# A nanobody against a helical face of a LysR family regulator

The site on this LysR family transcriptional regulator from Bacillota posed a problem of mixed chemistry. Leucine, isoleucine and alanine lay along a helix among charged side chains, so a binder had to accommodate both at close range.

Target sequence: MELRQLSYFTTIVNEGNISQAAKKLNISQPPLSHQMKLLEAELGVTLFERGSRHIRLTPAGKTFYDRALAILDLSQTARTELTAQKQEIQGVVRLGIISSAVDL

Starting nanobody (VHH): QVQLVESGGGLVQAGGSLRLSCAASGSISSIIVEGWYRQAPGKERELVAAILSEDGFTYYADSVKGRFTISRDNAKNTVYLQMNSLKPEDTAVYYCAALVRGRRSAYWGQGTQVTVSS

Predicted complex (target, then binder):
Amino acid sequence: MELRQLSYFTTIVNEGNISQAAKKLNISQPPLSHQMKLLEAELGVTLFERGSRHIRLTPAGKTFYDRALAILDLSQTARTELTAQKQEIQGVVRLGIISSAVDL
Amino acid sequence: QVQLVESGGGLVQAGGSLRLSCAASGSISSIIVEGWYRQAPGKERELVAAILSEDGFTYYADSVKGRFTISRDNAKNTVYLQMNSLKPEDTAVYYCAALVRGRRSAYWGQGTQVTVSS
């Protein structure tokens, strides 16, 4: 399972529409739909209700949305900290102070 | 405040196994997710496994899926990473990380070196 698949899933849910999610992600719909099928196969569950014009989550889909957000938050917080640490180091060095958070 | 201490790293031959431990202490009741990252020299830090505190749901990166197992012992406040079928490309510093509710930054351990020889 890749973090990209979690990001795609949460974006589809947040946009409520796969076409809008594809636009937001700057990709076409076919690879986006393919990754969702791969994700469902890996999880062994159906995340989206079939036959609906609009995105609707199954019960498993609702549960997995919360799980995906937590995993993505951990991943994004680490990336945000690295970016902030680089910016803080550059600013702090210009001001003569280095944050201890840099030692990560 | 949360403190994380990793242990269990070392040198191992390809195909071998290691078990990493991450002991948590301090204000641990607000931890919502814990994970293992790795960073090889000159590469970006990569999330390889995570476990949710509430329901124990596990995430694995494709590169380690089927070889690594994350688990949690709530009585010891310790998260484990069982690493089997190790490959030279698994060589990295492994970091434990925890995200707490209401905090925007993760707490990090100091890391433990894993070296897989061919």

Residues were numbered sequentially along each chain, without an antibody numbering scheme. All structures and outcomes came from computational prediction, and none was measured in an experiment.

In the starting model, the binder's CDR2 lay over target Arg67, Ala70 and Ile71 and reached the target's N-terminus. Binder Val33, Tyr37 and Leu99 met target Leu74, while CDR3 and framework Trp108 extended toward target Glu81. Each round altered the best design so far, called the template, and was judged against it.

## The edges of CDR1 and CDR3

In round 1, predicted affinity after R101K stood level with that of the template. Neither arginine nor lysine at this CDR3 position kept a stable contact with the target, so exchanging one positive side chain for another had little to act on. Arg101 stayed.

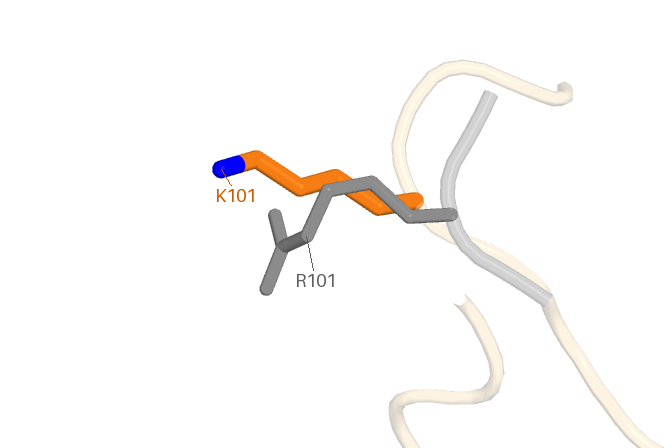
R101K, with the old side chain gray and the new one orange; target residues, blue in other close-ups, were too distant to draw. Dashes in these pictures mark polar contacts in a single prediction; only those that persist from model to model count as bonds in the text.

In round 2, the binder carrying I32K outperformed the template in predicted binding. Ile32 in CDR1 had no lasting partner, whereas lysine formed a salt bridge with target Asp73. Its long, positively charged side chain probably helped by reaching an acid that isoleucine could not use. I32K entered the template.

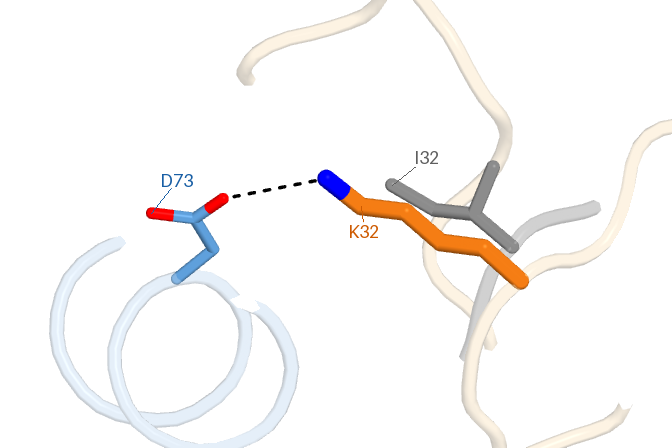
I32K beside target Asp73.

Round 3 tested Y107N, and the predicted result was no appreciable change in binding. This CDR3 position had no persistent target contact with either the aromatic ring or the small amide, and Tyr107 was kept.

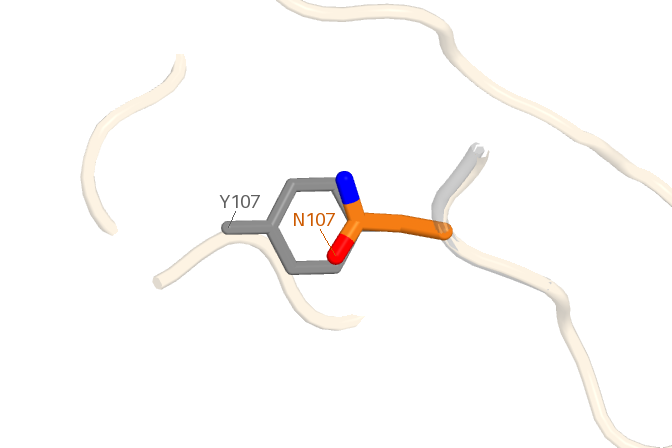
Y107N, with the old binder laid onto the new pose and no target residue near enough to draw.

## CDR2 and the flanking loops

Introducing L52E and F57Y together in round 4 sharply decreased predicted affinity. In the template, binder Leu52 had rested against target Arg67, Ala70 and Ile71, and binder Phe57 against target Phe64, Arg67 and Ile71. The variant could not be placed reliably. Burying a carboxylate or an added hydroxyl in this largely nonpolar patch may have been costly, but the two effects could not be separated. Both substitutions were dropped.

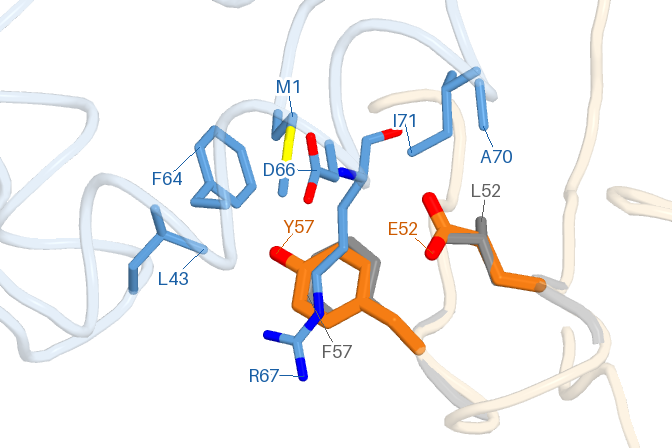
L52E and F57Y laid onto the earlier design's pose, near target residues including Phe64, Arg67, Ala70 and Ile71.

In round 5, Y59M rendered the binder less potent in modelled binding. Tyr59 had packed against target Met1, Leu3 and Ile71. Methionine kept those partners and added target Glu2 and Leu6, while binder Leu47 reached target Leu3 and binder Tyr60 gained a backbone hydrogen bond with target Met1. These extra contacts did not explain the loss, although a flexible chain may have suited the site less well than a rigid ring. Tyr59 stayed.

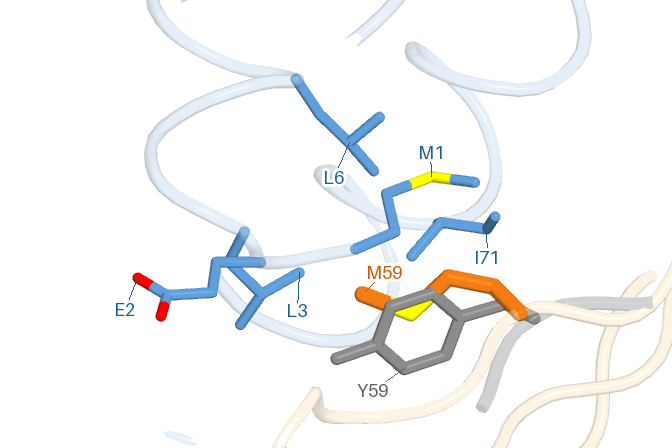
Y59M among target Met1, Glu2, Leu3, Leu6 and Ile71.

The S105Y mutant of round 6 was expected to bind much as the template did. Ser105 in CDR3 had only grazed target Thr77 and Glu81. Tyrosine settled against Glu81, but the backbone hydrogen bond between binder Arg104 and target Thr77 disappeared. The gain and loss may have offset each other, and serine was retained.

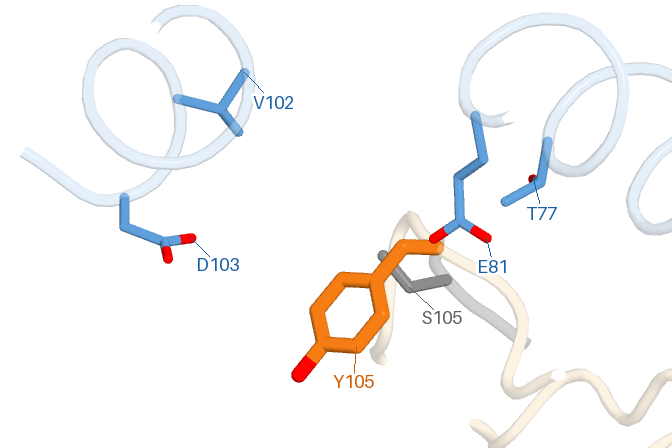
S105Y with target Thr77, Glu81, Val102 and Asp103.

In round 7, computed affinity after L52W fell far below that of the template. Tryptophan still met target Arg67 and Ile71 but lost leucine's contact with Ala70, and the binder shifted. Binder Lys32 lost its salt bridge to target Asp73, binder Leu99 its packing against the same residue, and binder Phe57 its contact with target Ile71. The indole was probably too bulky for the space, and Leu52 stayed.

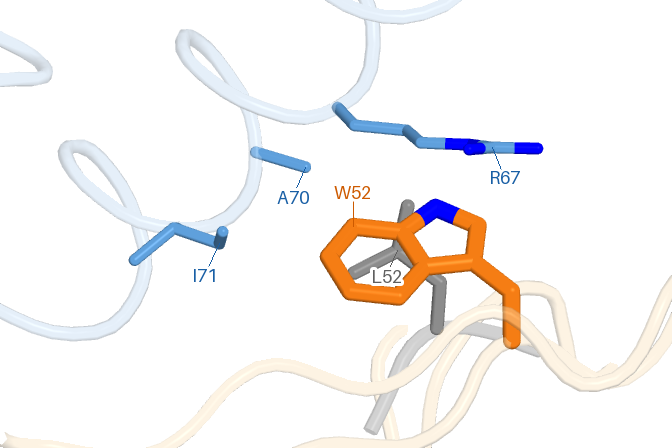
L52W against target Arg67, Ala70 and Ile71.

In round 8, the binder carrying A50S and Y107A greatly underperformed the template in predicted binding. Ala50 had brushed target Leu74, and serine lightly touched both Ile71 and Leu74, while binder position 107 remained without a steady partner. Binder Arg45 gained contact with target Leu82, and binder Arg104 lost its backbone hydrogen bond to target Thr77. These small changes did not account for so large a loss. A hydroxyl beside nonpolar residues or a less well supported CDR3 could have contributed. Neither substitution was kept.

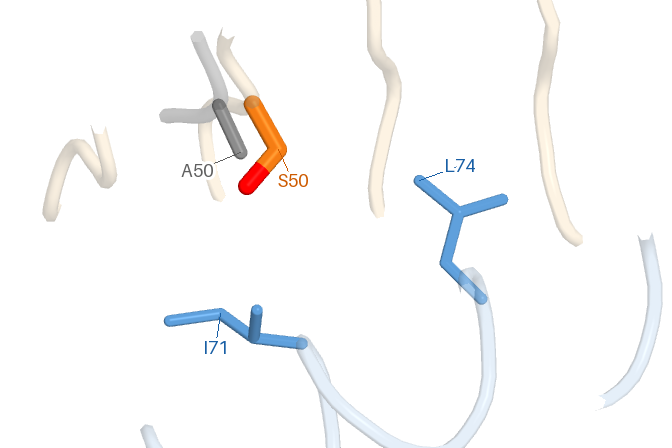
A50S near target Ile71 and Leu74.

When the binder took on L52S in round 9, the predicted result was a large loss of binding. Leucine's fit against target Arg67, Ala70 and Ile71 gave way to a complex with no dependable arrangement. Serine was presumably too short and polar to cover this surface. Together with L52W, this suggested a need for a medium-sized hydrophobic side chain, and leucine remained.

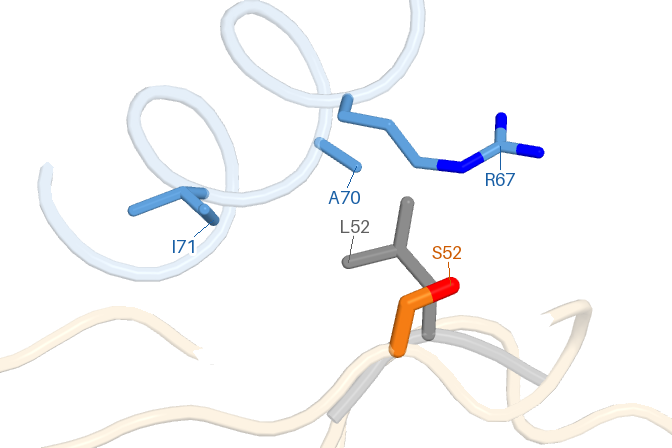
L52S with target Arg67, Ala70 and Ile71.

Introducing I28V in round 10 left predicted affinity essentially unchanged. The substitution shortened a CDR1 side chain that did not consistently touch the target before or after, and it was not carried forward.

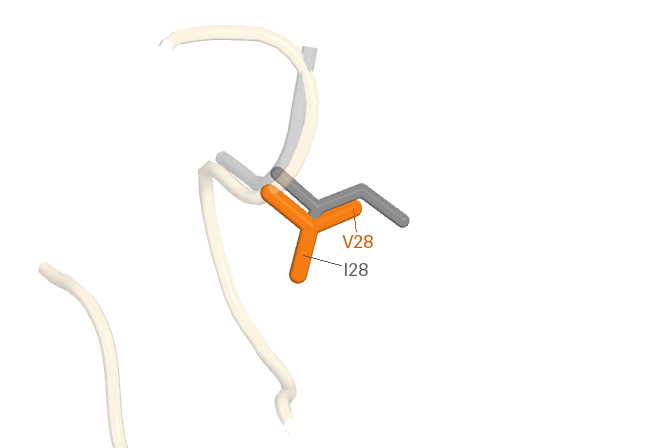
I28V, with no target residue close enough to draw.

## The target's N-terminus and the helix around its Leu74

In round 11, Y59E rendered the binder far less potent in predicted binding. Tyrosine had covered target Met1, Leu3 and Ile71, but the glutamate variant found no trustworthy placement. Losing the ring and bringing a negative charge to a hydrophobic patch near target Glu2 were both plausible causes. The template was unchanged.

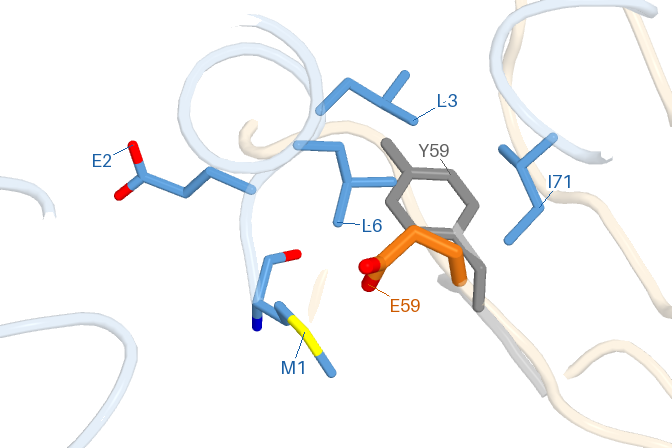
Y59E with target Met1, Glu2, Leu3, Leu6 and Ile71.

The V33Y and A106I double mutant of round 12 was expected to bind less avidly than the template. Val33 had contacted target Leu74, and tyrosine added Ala70 and Asp73, hydrogen bonding to the latter. Ala106 had skimmed target Leu74, Thr77 and Glu81, whereas isoleucine packed against Thr77 and Ala78 and made a backbone hydrogen bond to Glu81. Binder Arg104 exchanged its bond to target Thr77 for a salt bridge with Asp73.

However, binder Tyr37 lost its packing against target Leu74, as did binder Phe57 against target Ile71. The new contacts may have come at the expense of more valuable ones, though neither substitution could be blamed alone. Both were set aside.

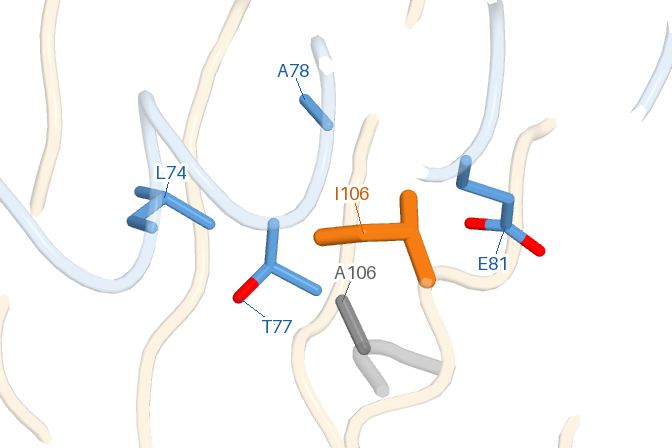
A106I beside target Leu74, Thr77, Ala78 and Glu81.

In round 13, modelled affinity after Y59F stood about level with that of the template. Phenylalanine preserved the contacts with target Met1, Leu3 and Ile71 and added Leu6. Set beside the methionine and glutamate results, this implied that the aromatic ring mattered and its hydroxyl added little. Tyr59 was retained.

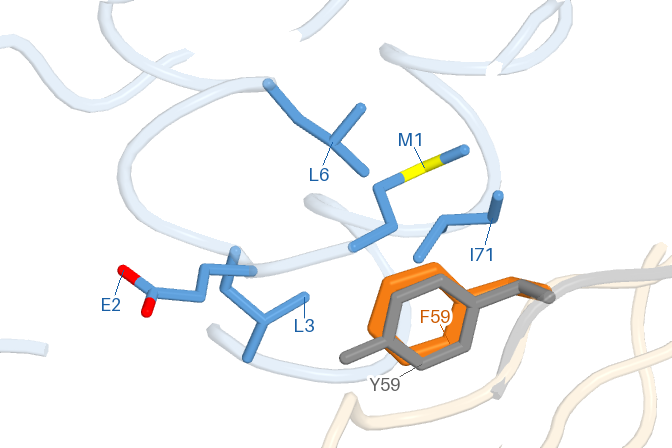
Y59F among target Met1, Glu2, Leu3, Leu6 and Ile71.

In round 14, the binder carrying L52G and L99S fell well short of the template in predicted binding. Leu52 had covered target Arg67, Ala70 and Ile71, and Leu99 had lain against target Asp73 and Leu74. Without them, no reliable pose emerged, probably because too much nonpolar surface had gone. Since L52S alone had caused a similar collapse, the cost of L99S remained unknown. Both leucines stayed.

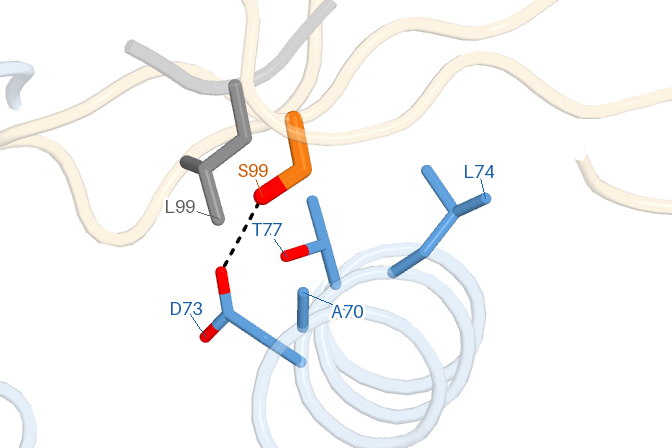
L99S with target Ala70, Asp73, Leu74 and Thr77.

Round 15 combined V33I and V100L, and the computed result was an improvement in binding. Where Val33 had reached only target Leu74, isoleucine also met Ala70 and Ile71, and binder Lys32 gained packing against target Ala70. Binder position 100 had no steady target contact as either valine or leucine. Better filling by Ile33 was the likelier explanation, but it was not tested alone. Both substitutions entered the template.

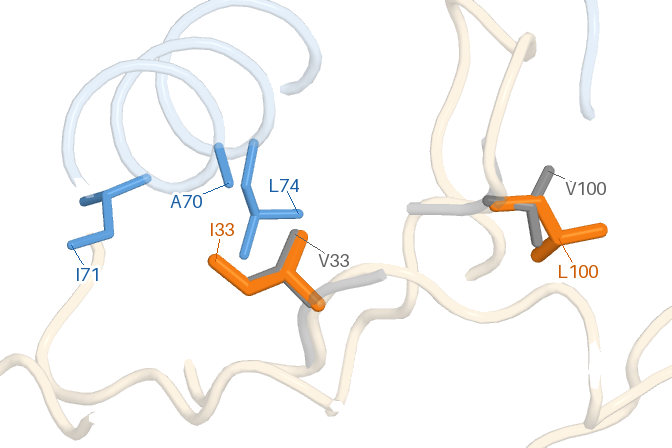
V33I and V100L, with target Ala70, Ile71 and Leu74.

Introducing G35L in round 16 greatly decreased predicted affinity. Gly35 had been in marginal contact with target Leu74, and the leucine variant could not be positioned with confidence. The absence of a side chain may have left room for the target helix or for the binder's own neighbouring residues. Glycine was kept.

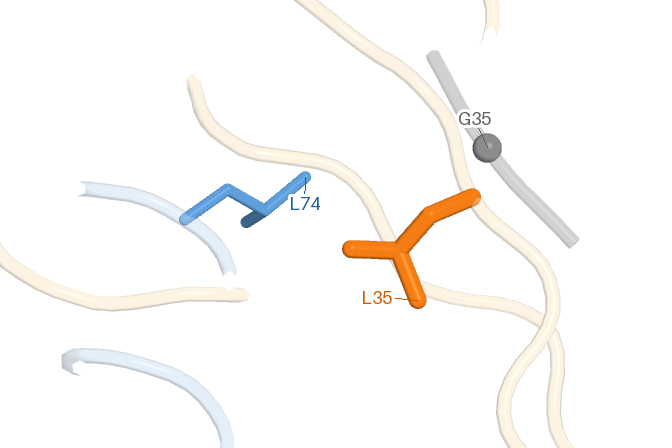
G35L next to target Leu74.

In round 17, A106L rendered the binder more potent in predicted binding. In this template, Ala106 had packed only against target Thr77. Leucine spanned target Leu74, Thr77, Ala78 and Glu81 and made a backbone hydrogen bond to Glu81, while binder Arg45 gained contact with target Leu82. The larger aliphatic side chain probably helped by covering successive turns of the helix. A106L was carried forward.

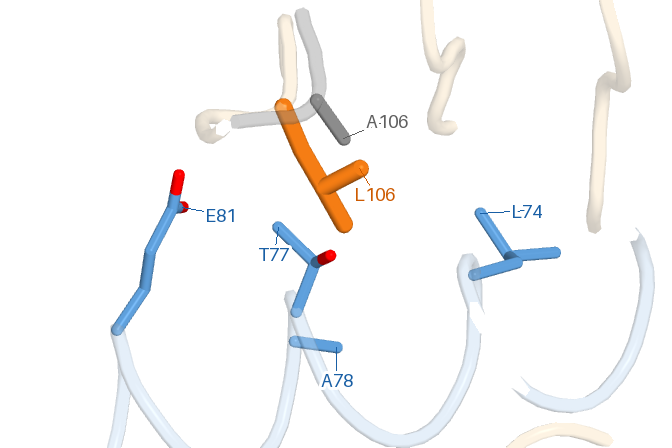
A106L against target Leu74, Thr77, Ala78 and Glu81.

## The whole interface

The best design combined I32K, V33I, V100L and A106L. It was predicted to bind far better than the starting nanobody, and its interface was modelled with confidence.

Final sequence: QVQLVESGGGLVQAGGSLRLSCAASGSISSIKIEGWYRQAPGKERELVAAILSEDGFTYYADSVKGRFTISRDNAKNTVYLQMNSLKPEDTAVYYCAALLRGRRSLYWGQGTQVTVSS

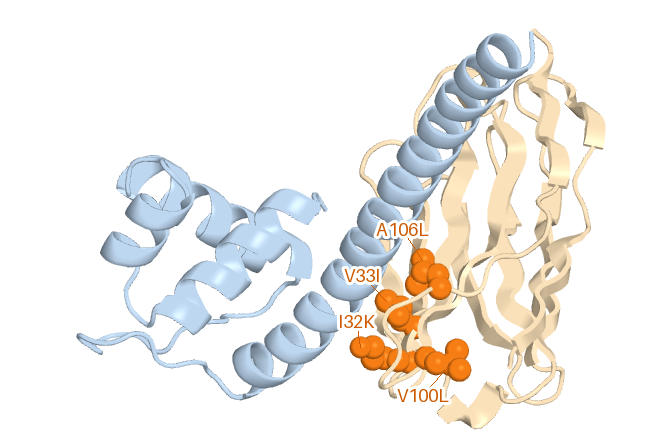
The final complex, with the target pale blue, the binder pale orange and side chains that differ from the start as orange spheres.

The predictions favored closely fitted hydrophobic side chains along target Ala70, Ile71, Leu74 and Ala78. On the binder, that meant leucine at 52 and 106 and probably isoleucine at 33, which had arrived together with Leu100. Binder Tyr37, Phe57, Leu99 and Trp108 completed this surface, though their individual contributions were not isolated. Near the target's N-terminus, binder position 59 did best with an aromatic ring, either tyrosine or phenylalanine.

At the rim, the predictions favored complementary charge, most clearly binder Lys32 opposite target Asp73. The final model also retained untested salt bridges from binder Asp55 to target Arg67 and from binder Lys65 to target Glu42. Single substitutions at binder positions 28, 101, 105 and 107 made little predicted difference.

The predictions argued against a small polar or very bulky residue at binder position 52, methionine or glutamate at 59, and leucine in place of Gly35. They favored added contacts that left the existing packing around target Ile71 and Leu74 intact.